The target was the alpha subunit of a ribonucleotide-diphosphate reductase from Rhodobacterales, or possibly one domain of it. The site comprised an exposed strand and a neighbouring helical stretch.

Target sequence: MASFRMDCVLEWDGILSDPMTLTVNVIPDGPDHRGAGSFAMPTRFIGTAMRSEAPLRAIAHDGSGFDLTVHRFDMTTGIAYFRTLGALPVEDRRSA

Starting 64-residue minibinder: RRFRIILTLDRDRLSEADREAILAGMDIIRANGGRVTKRVFARVYRVLRPHFGDDFELVLEEVN

A model of the two together, with the target as the first chain:
């Protein structure tokens, strides 16, 4: 599983974003997996998403998710680039 | 030829003023029709530098 899209919301300090979609690249890291990816940053969320020592949390429809930090931002397009914190939970994407 | 402006941050924390500076930089790009020139890049840099000091990198990247 090299890349996938994830419909989610971001959570920061108890505040949720509007619905959004992440592009997540799965990167093997020894026995674990790490993630890196991108998403279109909501304008009103820009400072919030990039100003916290606490990680942002991406939360999928089923309540699963992971923590992430934004480290690169395209100011022309509004696309943010992130890395996951810690190991990325591996999910089975073969289910219909 | 088209260009884009990439912001890289080396910190996990932004103040509200830092957020406002990023938004102001994006507004400069938008006010120029989304076109990125060396002059636009310099204006964006001047807006960000007071807020981020040496903790950021701003890169002008060619697109296509």
């Amino acid at each position: 599983m090299a890349s996938f899209r994830m419909d989610c919301v971001l959570e920061w300090d108890g505040i949720l974003s509007d619905p959004m979609t992440l592009t997540v690249n799965v990167i093997p890291d020894g026995p674990d997996h790490r993630g890196a990816g991108s998403f279109a940053m909501p304008t009103r969320f820009i400072g919030t998403a990039m100003r916290s020592e606490a990680p942002l949390r991406a939360i999928a429809h089923d309540g699963s998710g992971f923590d992430l930090t934004v480290h690169r931002f395209d100011m022309t397009t509004g696309i943010a680039y992130f890395r996951t914190l810690g190991a990325l939970p591996v999910e089975d994407r073969r289910s219909a | 030829r088209r260009f884009r402006i990439i912001l890289t941050l080396d910190r996990d924390r932004l103040s509200e003023a830092d957020r406002e500076a990023i938004l102001a930089g994006m507004d400069i790009i938008r006010a120029n029709g989304g076109r990125v020139t060396k002059r636009v890049f310099a204006r964006v840099y001047r807006v960000l530098r007071p807020h981020f000091g040496d903790d950021f990198e701003l890169v002008l990247e060619e697109v296509n």

All structures and binding changes here came from computer modelling, with nothing measured.

At the start, the binder's first strand paired with the backbone of target Phe73 and Met75, while its helices covered target Ile46, Met50, Met75 and Thr76. Each candidate was made from the current lead, and its edits were carried forward only if it beat that lead.

## Candidate 1

Glu16 went to Val and Leu23 to Ile. Glu16 had no stable contact, while Leu23, in the first helix, rested on target Ile46. The pair left an equally good predicted binder and was not kept. Val16 remained uninvolved and Ile23 only grazed target Thr43 and Ile46, suggesting that close packing there mattered little.

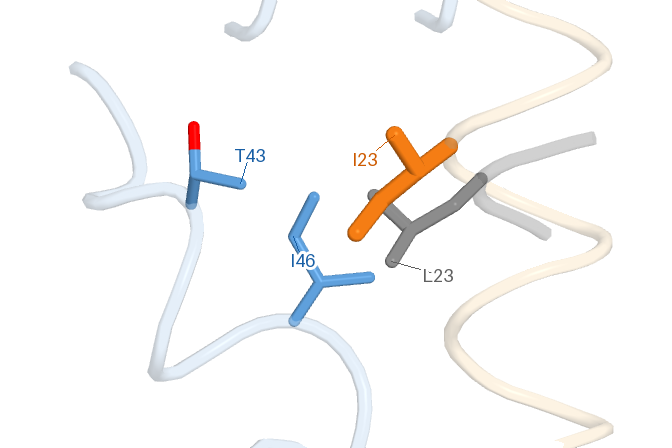
Leu23 to Ile near target Thr43 and Ile46, with the old side chain gray, the new one orange and target residues blue. Throughout, dashed lines are the polar contacts of just the one model drawn; the text counts only contacts that most of the models share.

## Candidate 2

Leu23, against target Ile46, became Glu, and Ile29, against target Met75 and Thr76, became Val. With both in place, the binder was predicted to underperform the current lead badly. Glu23 just brushed target Thr43, Val29 kept only Thr76, and binder Ile22 lost Ile46. Thinner hydrophobic coverage was a plausible cause, though neither edit was isolated.

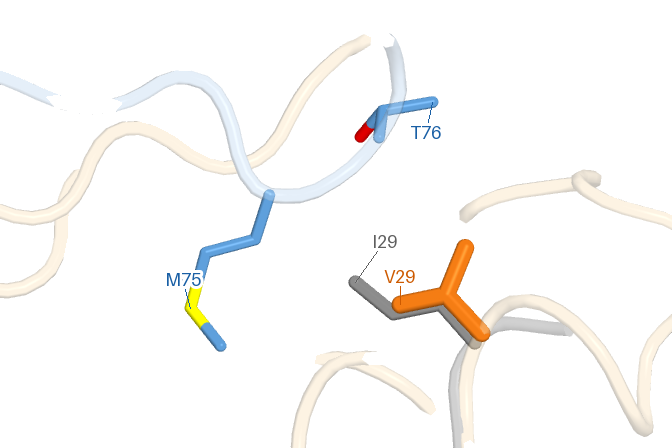
Ile29 to Val beside target Met75 and Thr76.

## Candidate 3

Arg13, a loop residue skimming target Arg51, became Tyr, while Leu23, on target Ile46, became Arg. Recognition of the target was predicted to deteriorate. Tyr13 still only skimmed Arg51, and Arg23 made glancing contact with target Thr43 and Ile46. Candidate 1 had tolerated similar loosening, so the contacts did not explain this loss.

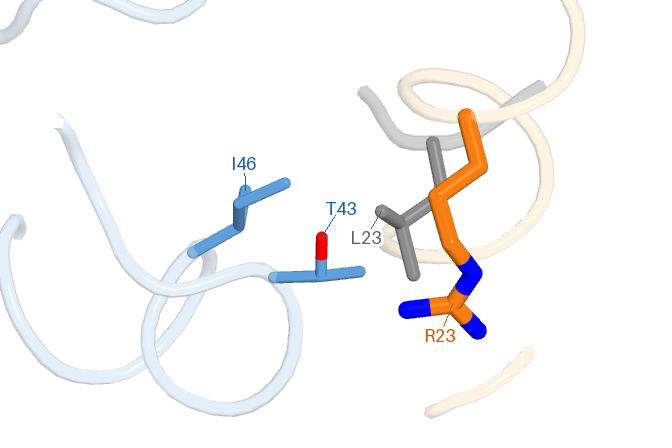
Leu23 to Arg near target Thr43 and Ile46.

## Candidate 4

Ile6, lying across target Arg72 and Asp74 from the first strand, became Thr, and the peripheral Arg13 became Gln. Introducing them lowered predicted affinity. Gln13 stayed marginal to target Arg51, while Thr6 kept Arg72 but lost Asp74. The smaller, more polar side chain may have covered the strand pairing less well.

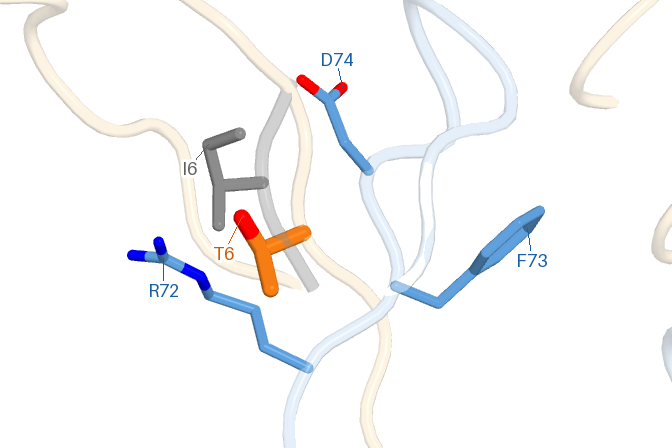
Ile6 to Thr opposite target Arg72, Phe73 and Asp74.

## Candidate 5

Binding was evaluated for Leu14 to Pro, at a loop position in light contact with target Gly47, Met50 and Arg51. It helped predicted binding, and this became the current lead. Pro14 nestled against target Trp12, Gly47 and Thr48, and binder Asp10 gained a salt bridge to Arg51. Proline restricts the backbone, which probably settled the loop against the target.

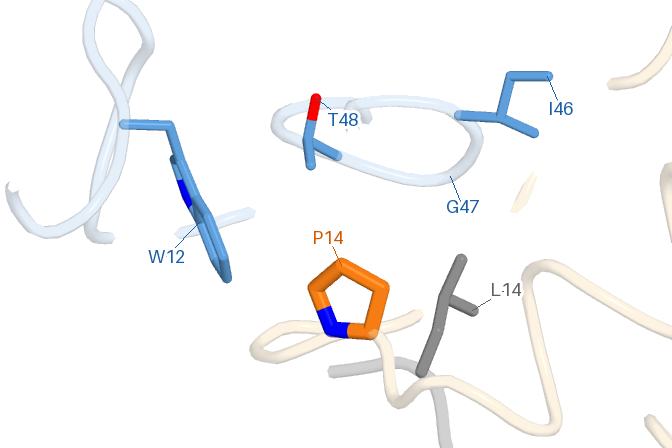
Leu14 to Pro near target Trp12, Gly47 and Thr48, with the old binder overlaid on the new pose.

## Candidate 6

Thr8, which grazed target Met50 and His71, became Phe, and Pro14, against target Trp12, Gly47 and Thr48, returned to Leu. Introduced into the current lead, these produced a predicted loss in binding. Phe8 reached target Arg72 and Leu14 met Gly47 and Arg51, but binder Asp10 lost its salt bridge. That fitted a benefit from proline, leaving Phe8's own effect unknown.

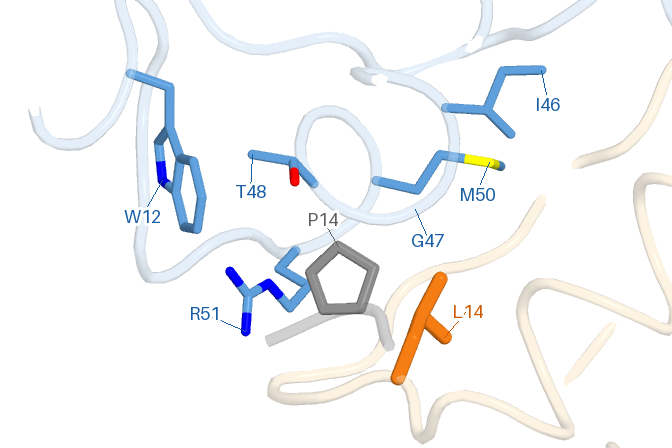
Pro14 to Leu near target Trp12, Gly47, Thr48 and Arg51.

## Candidate 7

Leu58, in the second strand, had only fleeting contact with target Met75. Changing it to Gly left a weaker predicted binder. Gly58 made no lasting contact, and although binder Leu9 gained a backbone hydrogen bond with target His71, Asp10's salt bridge disappeared. Leucine may have supported the binder's own fold, which flexible glycine does poorly.

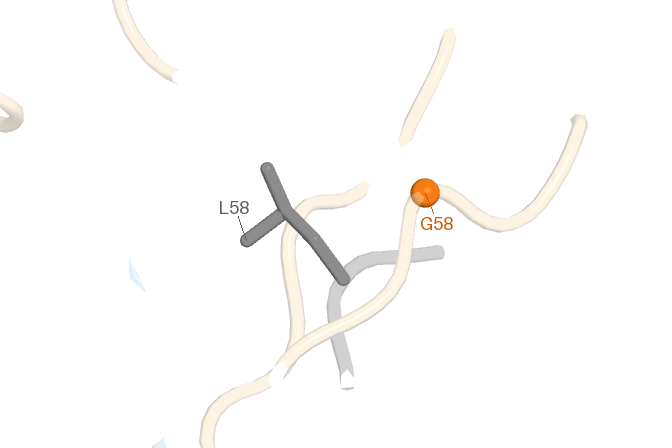
Leu58 to Gly, with the old binder overlaid on the new pose and no target residue close enough to draw.

## Candidate 8

Ile6, spanning target Arg72 and Asp74, became Arg. With it in place, the binder fell far below the current lead in predicted binding. Arg6 put its positive charge beside Arg72 and lost Asp74, and binder Glu61's salt bridge to Arg72 broke. Charge repulsion probably compounded the loss of hydrophobic cover.

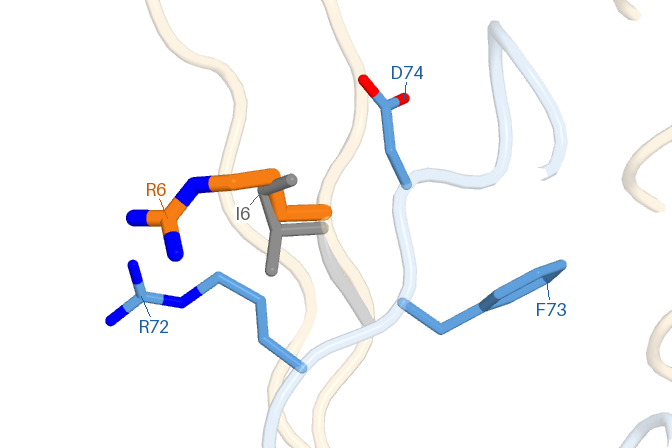
Ile6 to Arg opposite target Arg72, Phe73 and Asp74.

## Candidate 9

Ile6, on target Arg72 and Asp74, became Val, and Leu58, at the fringe of target Met75, became Asn. Modelled recognition deteriorated. Val6 retained both partners, Asn58 had none, and binder Leu7 lost its packing against target Phe73. The result was consistent with a structural role for Leu58, though valine's smaller size could also have contributed.

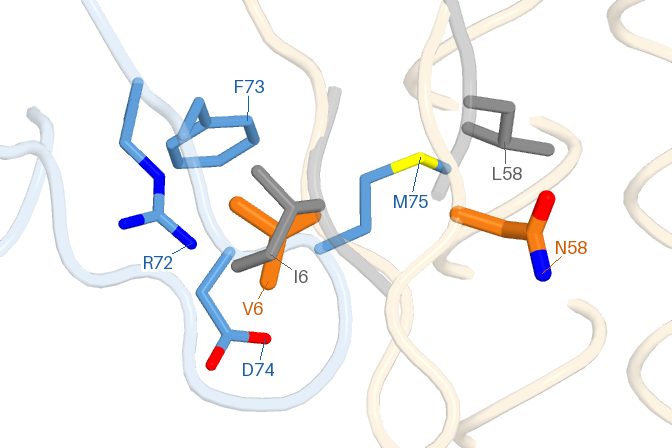
Ile6 to Val and Leu58 to Asn, with target Arg72, Phe73, Asp74 and Met75.

## Candidate 10

Arg19 became Glu and Ile22 became Val, both at first-helix positions leaning on target Ile46. Introducing the pair lowered computed affinity. Val22 still met Ile46, but Glu19 merely brushed target Arg44 and Gly47, and binder Asp10 lost its salt bridge. Arginine's long, flexible stem may have suited Ile46 better than glutamate's shorter one.

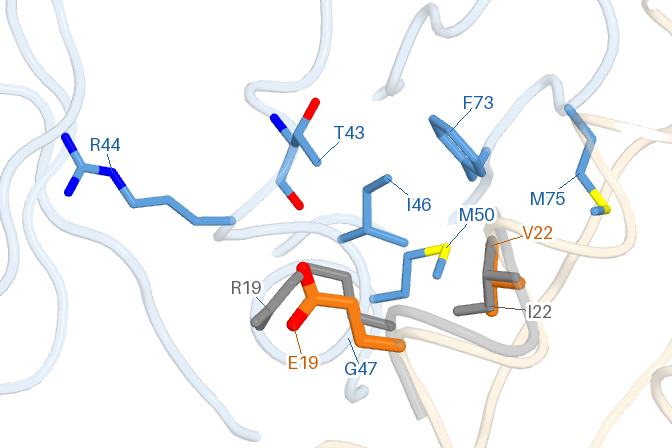
Arg19 to Glu and Ile22 to Val around target Arg44, Ile46 and Gly47.

## Candidate 11

Binding was evaluated for Arg19 to Tyr alone, again replacing a contact with target Ile46. It hurt predicted binding severely. Tyr19 pressed against target Ile46 and Gly47, but binder Leu23 lost target Thr43 and Ile46, and Asp10's salt bridge went too. The rigid ring may have displaced the helix.

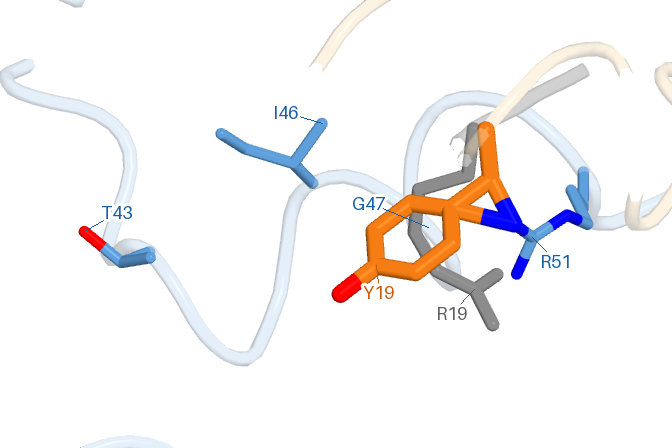
Arg19 to Tyr near target Ile46 and Gly47, with the old binder overlaid on the new pose.

## Candidate 12

Met26 sat in the first helix against target Phe73 and Met75. Introduced into the current lead, Met26 to Ile produced no net change in predicted binding and was not kept. Ile26 held both contacts, so this hydrophobic patch apparently accepted either shape.

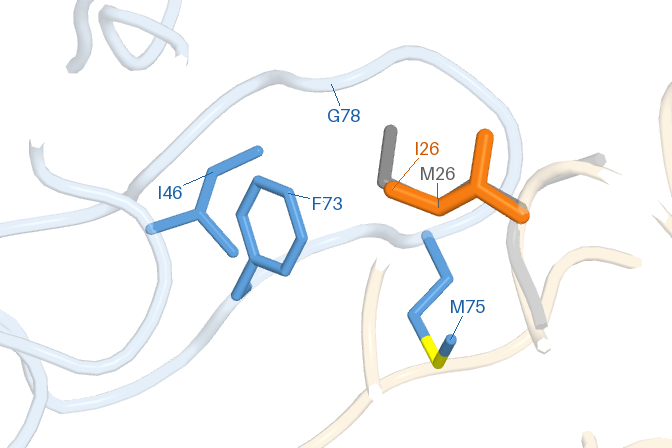
Met26 to Ile against target Phe73 and Met75.

## Candidate 13

Leu48 reached target Met75 from the second helix. Changing it to Val left a weaker binder in the model. Val48 hardly reached Met75, and binder Leu7 and Leu23 also lost packing contacts. Valine was probably too short to complete the enclosure around the methionine.

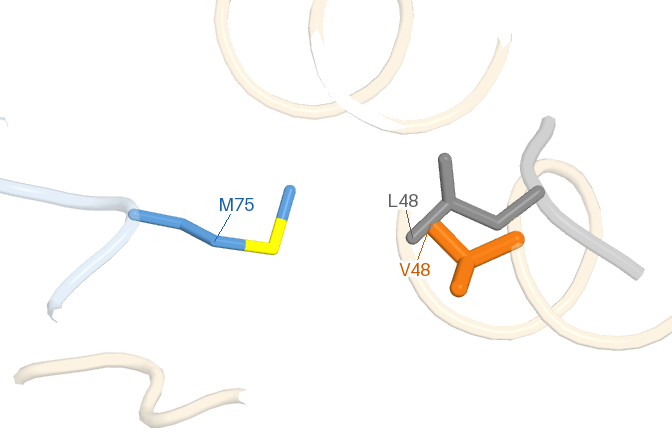
Leu48 to Val beside target Met75.

## Candidate 14

Leu9, against target Gly47 and Met50, became Phe, and Glu61, salt-bridged to target Arg72, became Lys. With these in place, predicted binding matched the current lead, which stayed unchanged. Phe9 contacted target Met50 and Arg51, while Lys61 faced Arg72 with the same charge. Either the bridge was dispensable or new packing offset its loss.

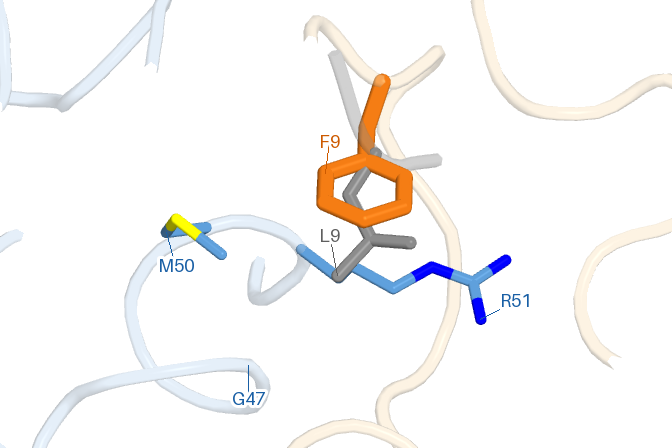
Leu9 to Phe near target Gly47, Met50 and Arg51.

## Candidate 15

Asp10, salt-bridged to target Arg51, became Pro, and Leu23, against target Thr43 and Ile46, became Glu. Predicted recognition improved, and both edits entered the current lead. Pro10's backbone hydrogen-bonded to Arg51, binder Arg11 bonded to the backbone of target Ala49, and Glu23 still rested on Ile46.

A better-organised loop may have outweighed the lost salt bridge, though neither edit could be credited separately. Glu23 was evidently acceptable here, which cast suspicion on Ile29 to Val in candidate 2.

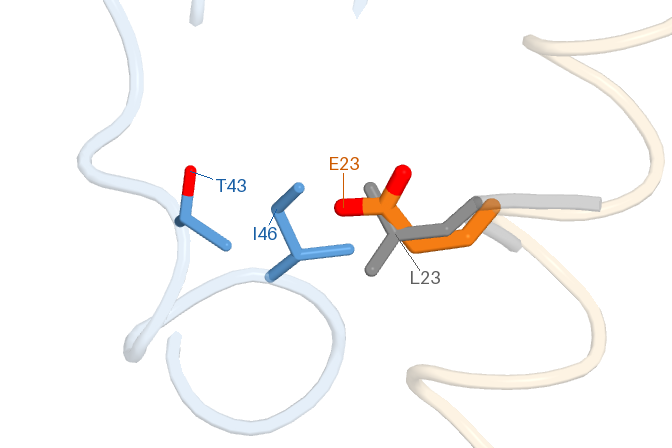
Leu23 to Glu near target Thr43 and Ile46.

## Candidate 16

Pro10 became Val and Asp12 became Pro, where both old residues had used their backbones to hydrogen-bond with target Arg51. Introducing these edits sharply lowered predicted affinity. Val10 lost contact, Pro12 simply lay against target Arg51 and Glu53, and binder Arg11 lost its bonds to the target backbone. Proline lacks a backbone NH, so moving it along the loop may have dismantled this network.

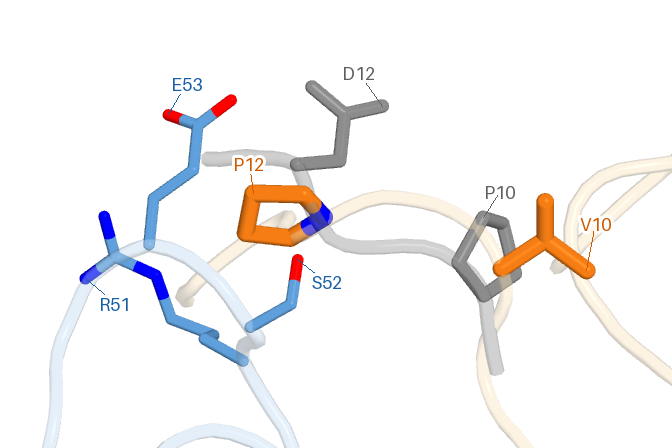
Pro10 to Val and Asp12 to Pro beside target Arg51, Ser52 and Glu53.

## Candidate 17

Binding was evaluated for Arg4 to Ser, replacing a residue that salt-bridged target Asp74 and hydrogen-bonded to target Tyr81 but sat near target Arg72. It neither helped nor hurt predicted binding and was not kept. Ser4 hydrogen-bonded to Asp74, and relief of the repulsion from Arg72 may have balanced the lost contacts.

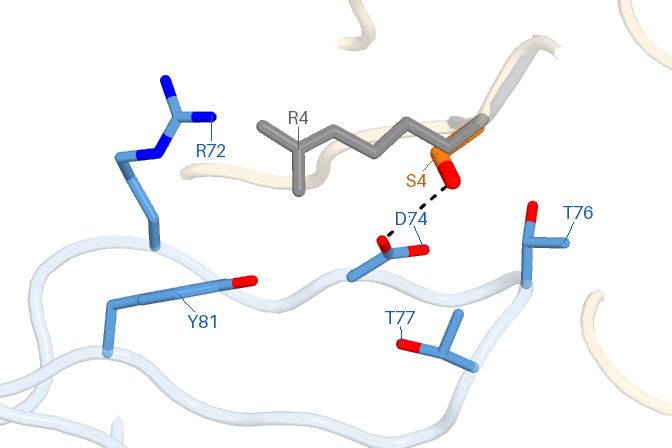
Arg4 to Ser near target Arg72, Asp74 and Tyr81.

## Candidate 18

Arg11 hydrogen-bonded to the backbone of target Ala49, Met50 and Val70 and lay against target Met50 and Glu53. Introduced into the current lead, Arg11 to Asp produced a loss in modelled binding. Asp11 bonded to target Ser52 instead, and binder Pro10 and Asp12 lost their bonds to Arg51. Short, acidic aspartate presumably could not replace arginine as a donor to backbone carbonyls.

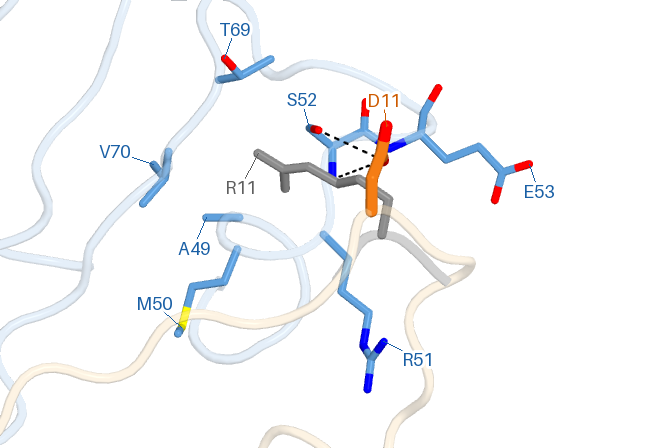
Arg11 to Asp among target Ala49, Met50, Ser52, Glu53 and Val70.

## Candidate 19

Ile5 rested on target Met75, its backbone hydrogen-bonding to Met75 and target Thr76. Changing it to His left a weaker predicted binder. His5 kept those bonds and added another to Thr76, but stopped packing against Met75, and binder Val36 lost Thr76. The extra polar contact apparently did not repay the lost hydrophobic ones.

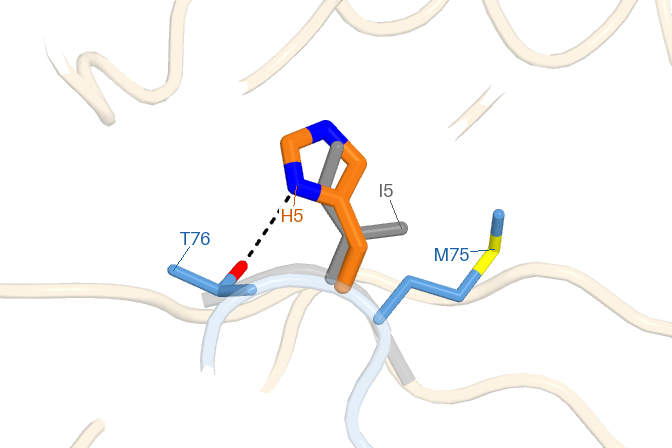
Ile5 to His beside target Met75 and Thr76.

## The final design

Candidate 15 was the overall best, carrying Asp10 to Pro, Leu14 to Pro and Leu23 to Glu. It was predicted to bind far better than the start, with a confidently modelled interface.

Final sequence: RRFRIILTLPRDRPSEADREAIEAGMDIIRANGGRVTKRVFARVYRVLRPHFGDDFELVLEEVN

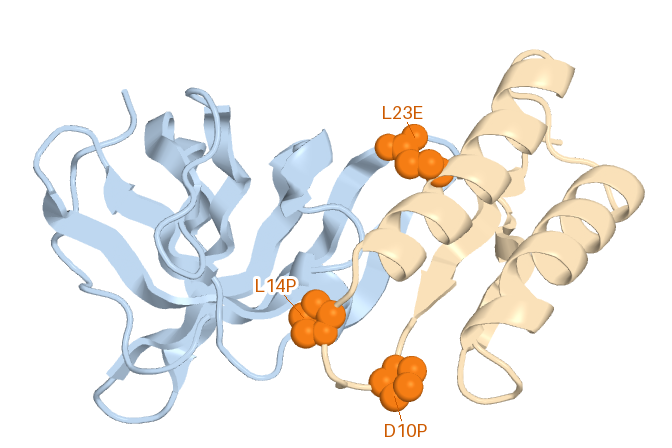
The final complex, with the target pale blue, the binder pale orange and side chains that differ from the start as orange spheres.

The predictions favored strand pairing through binder Ile5 and Leu7, with target Met75 enclosed by hydrophobic side chains: Ile5, Leu7, Met or Ile at 26, Ile29, Val44 and Leu48. They also favored Ile6 across target Arg72 and Asp74, Arg19 on target Ile46, and Leu58 in the second strand.

Around target Arg51, they favored a loop with prolines at binder positions 10 and 14, Arg11 reaching the target backbone, and a non-proline residue at 12. Binder positions 4 and 23 were more forgiving, and individual salt bridges looked negotiable.

The things to avoid, by these predictions, were shorter or polar side chains around target Met75, a positive charge at binder position 6, a bulky ring at 19, and stripping away the side chain at 58.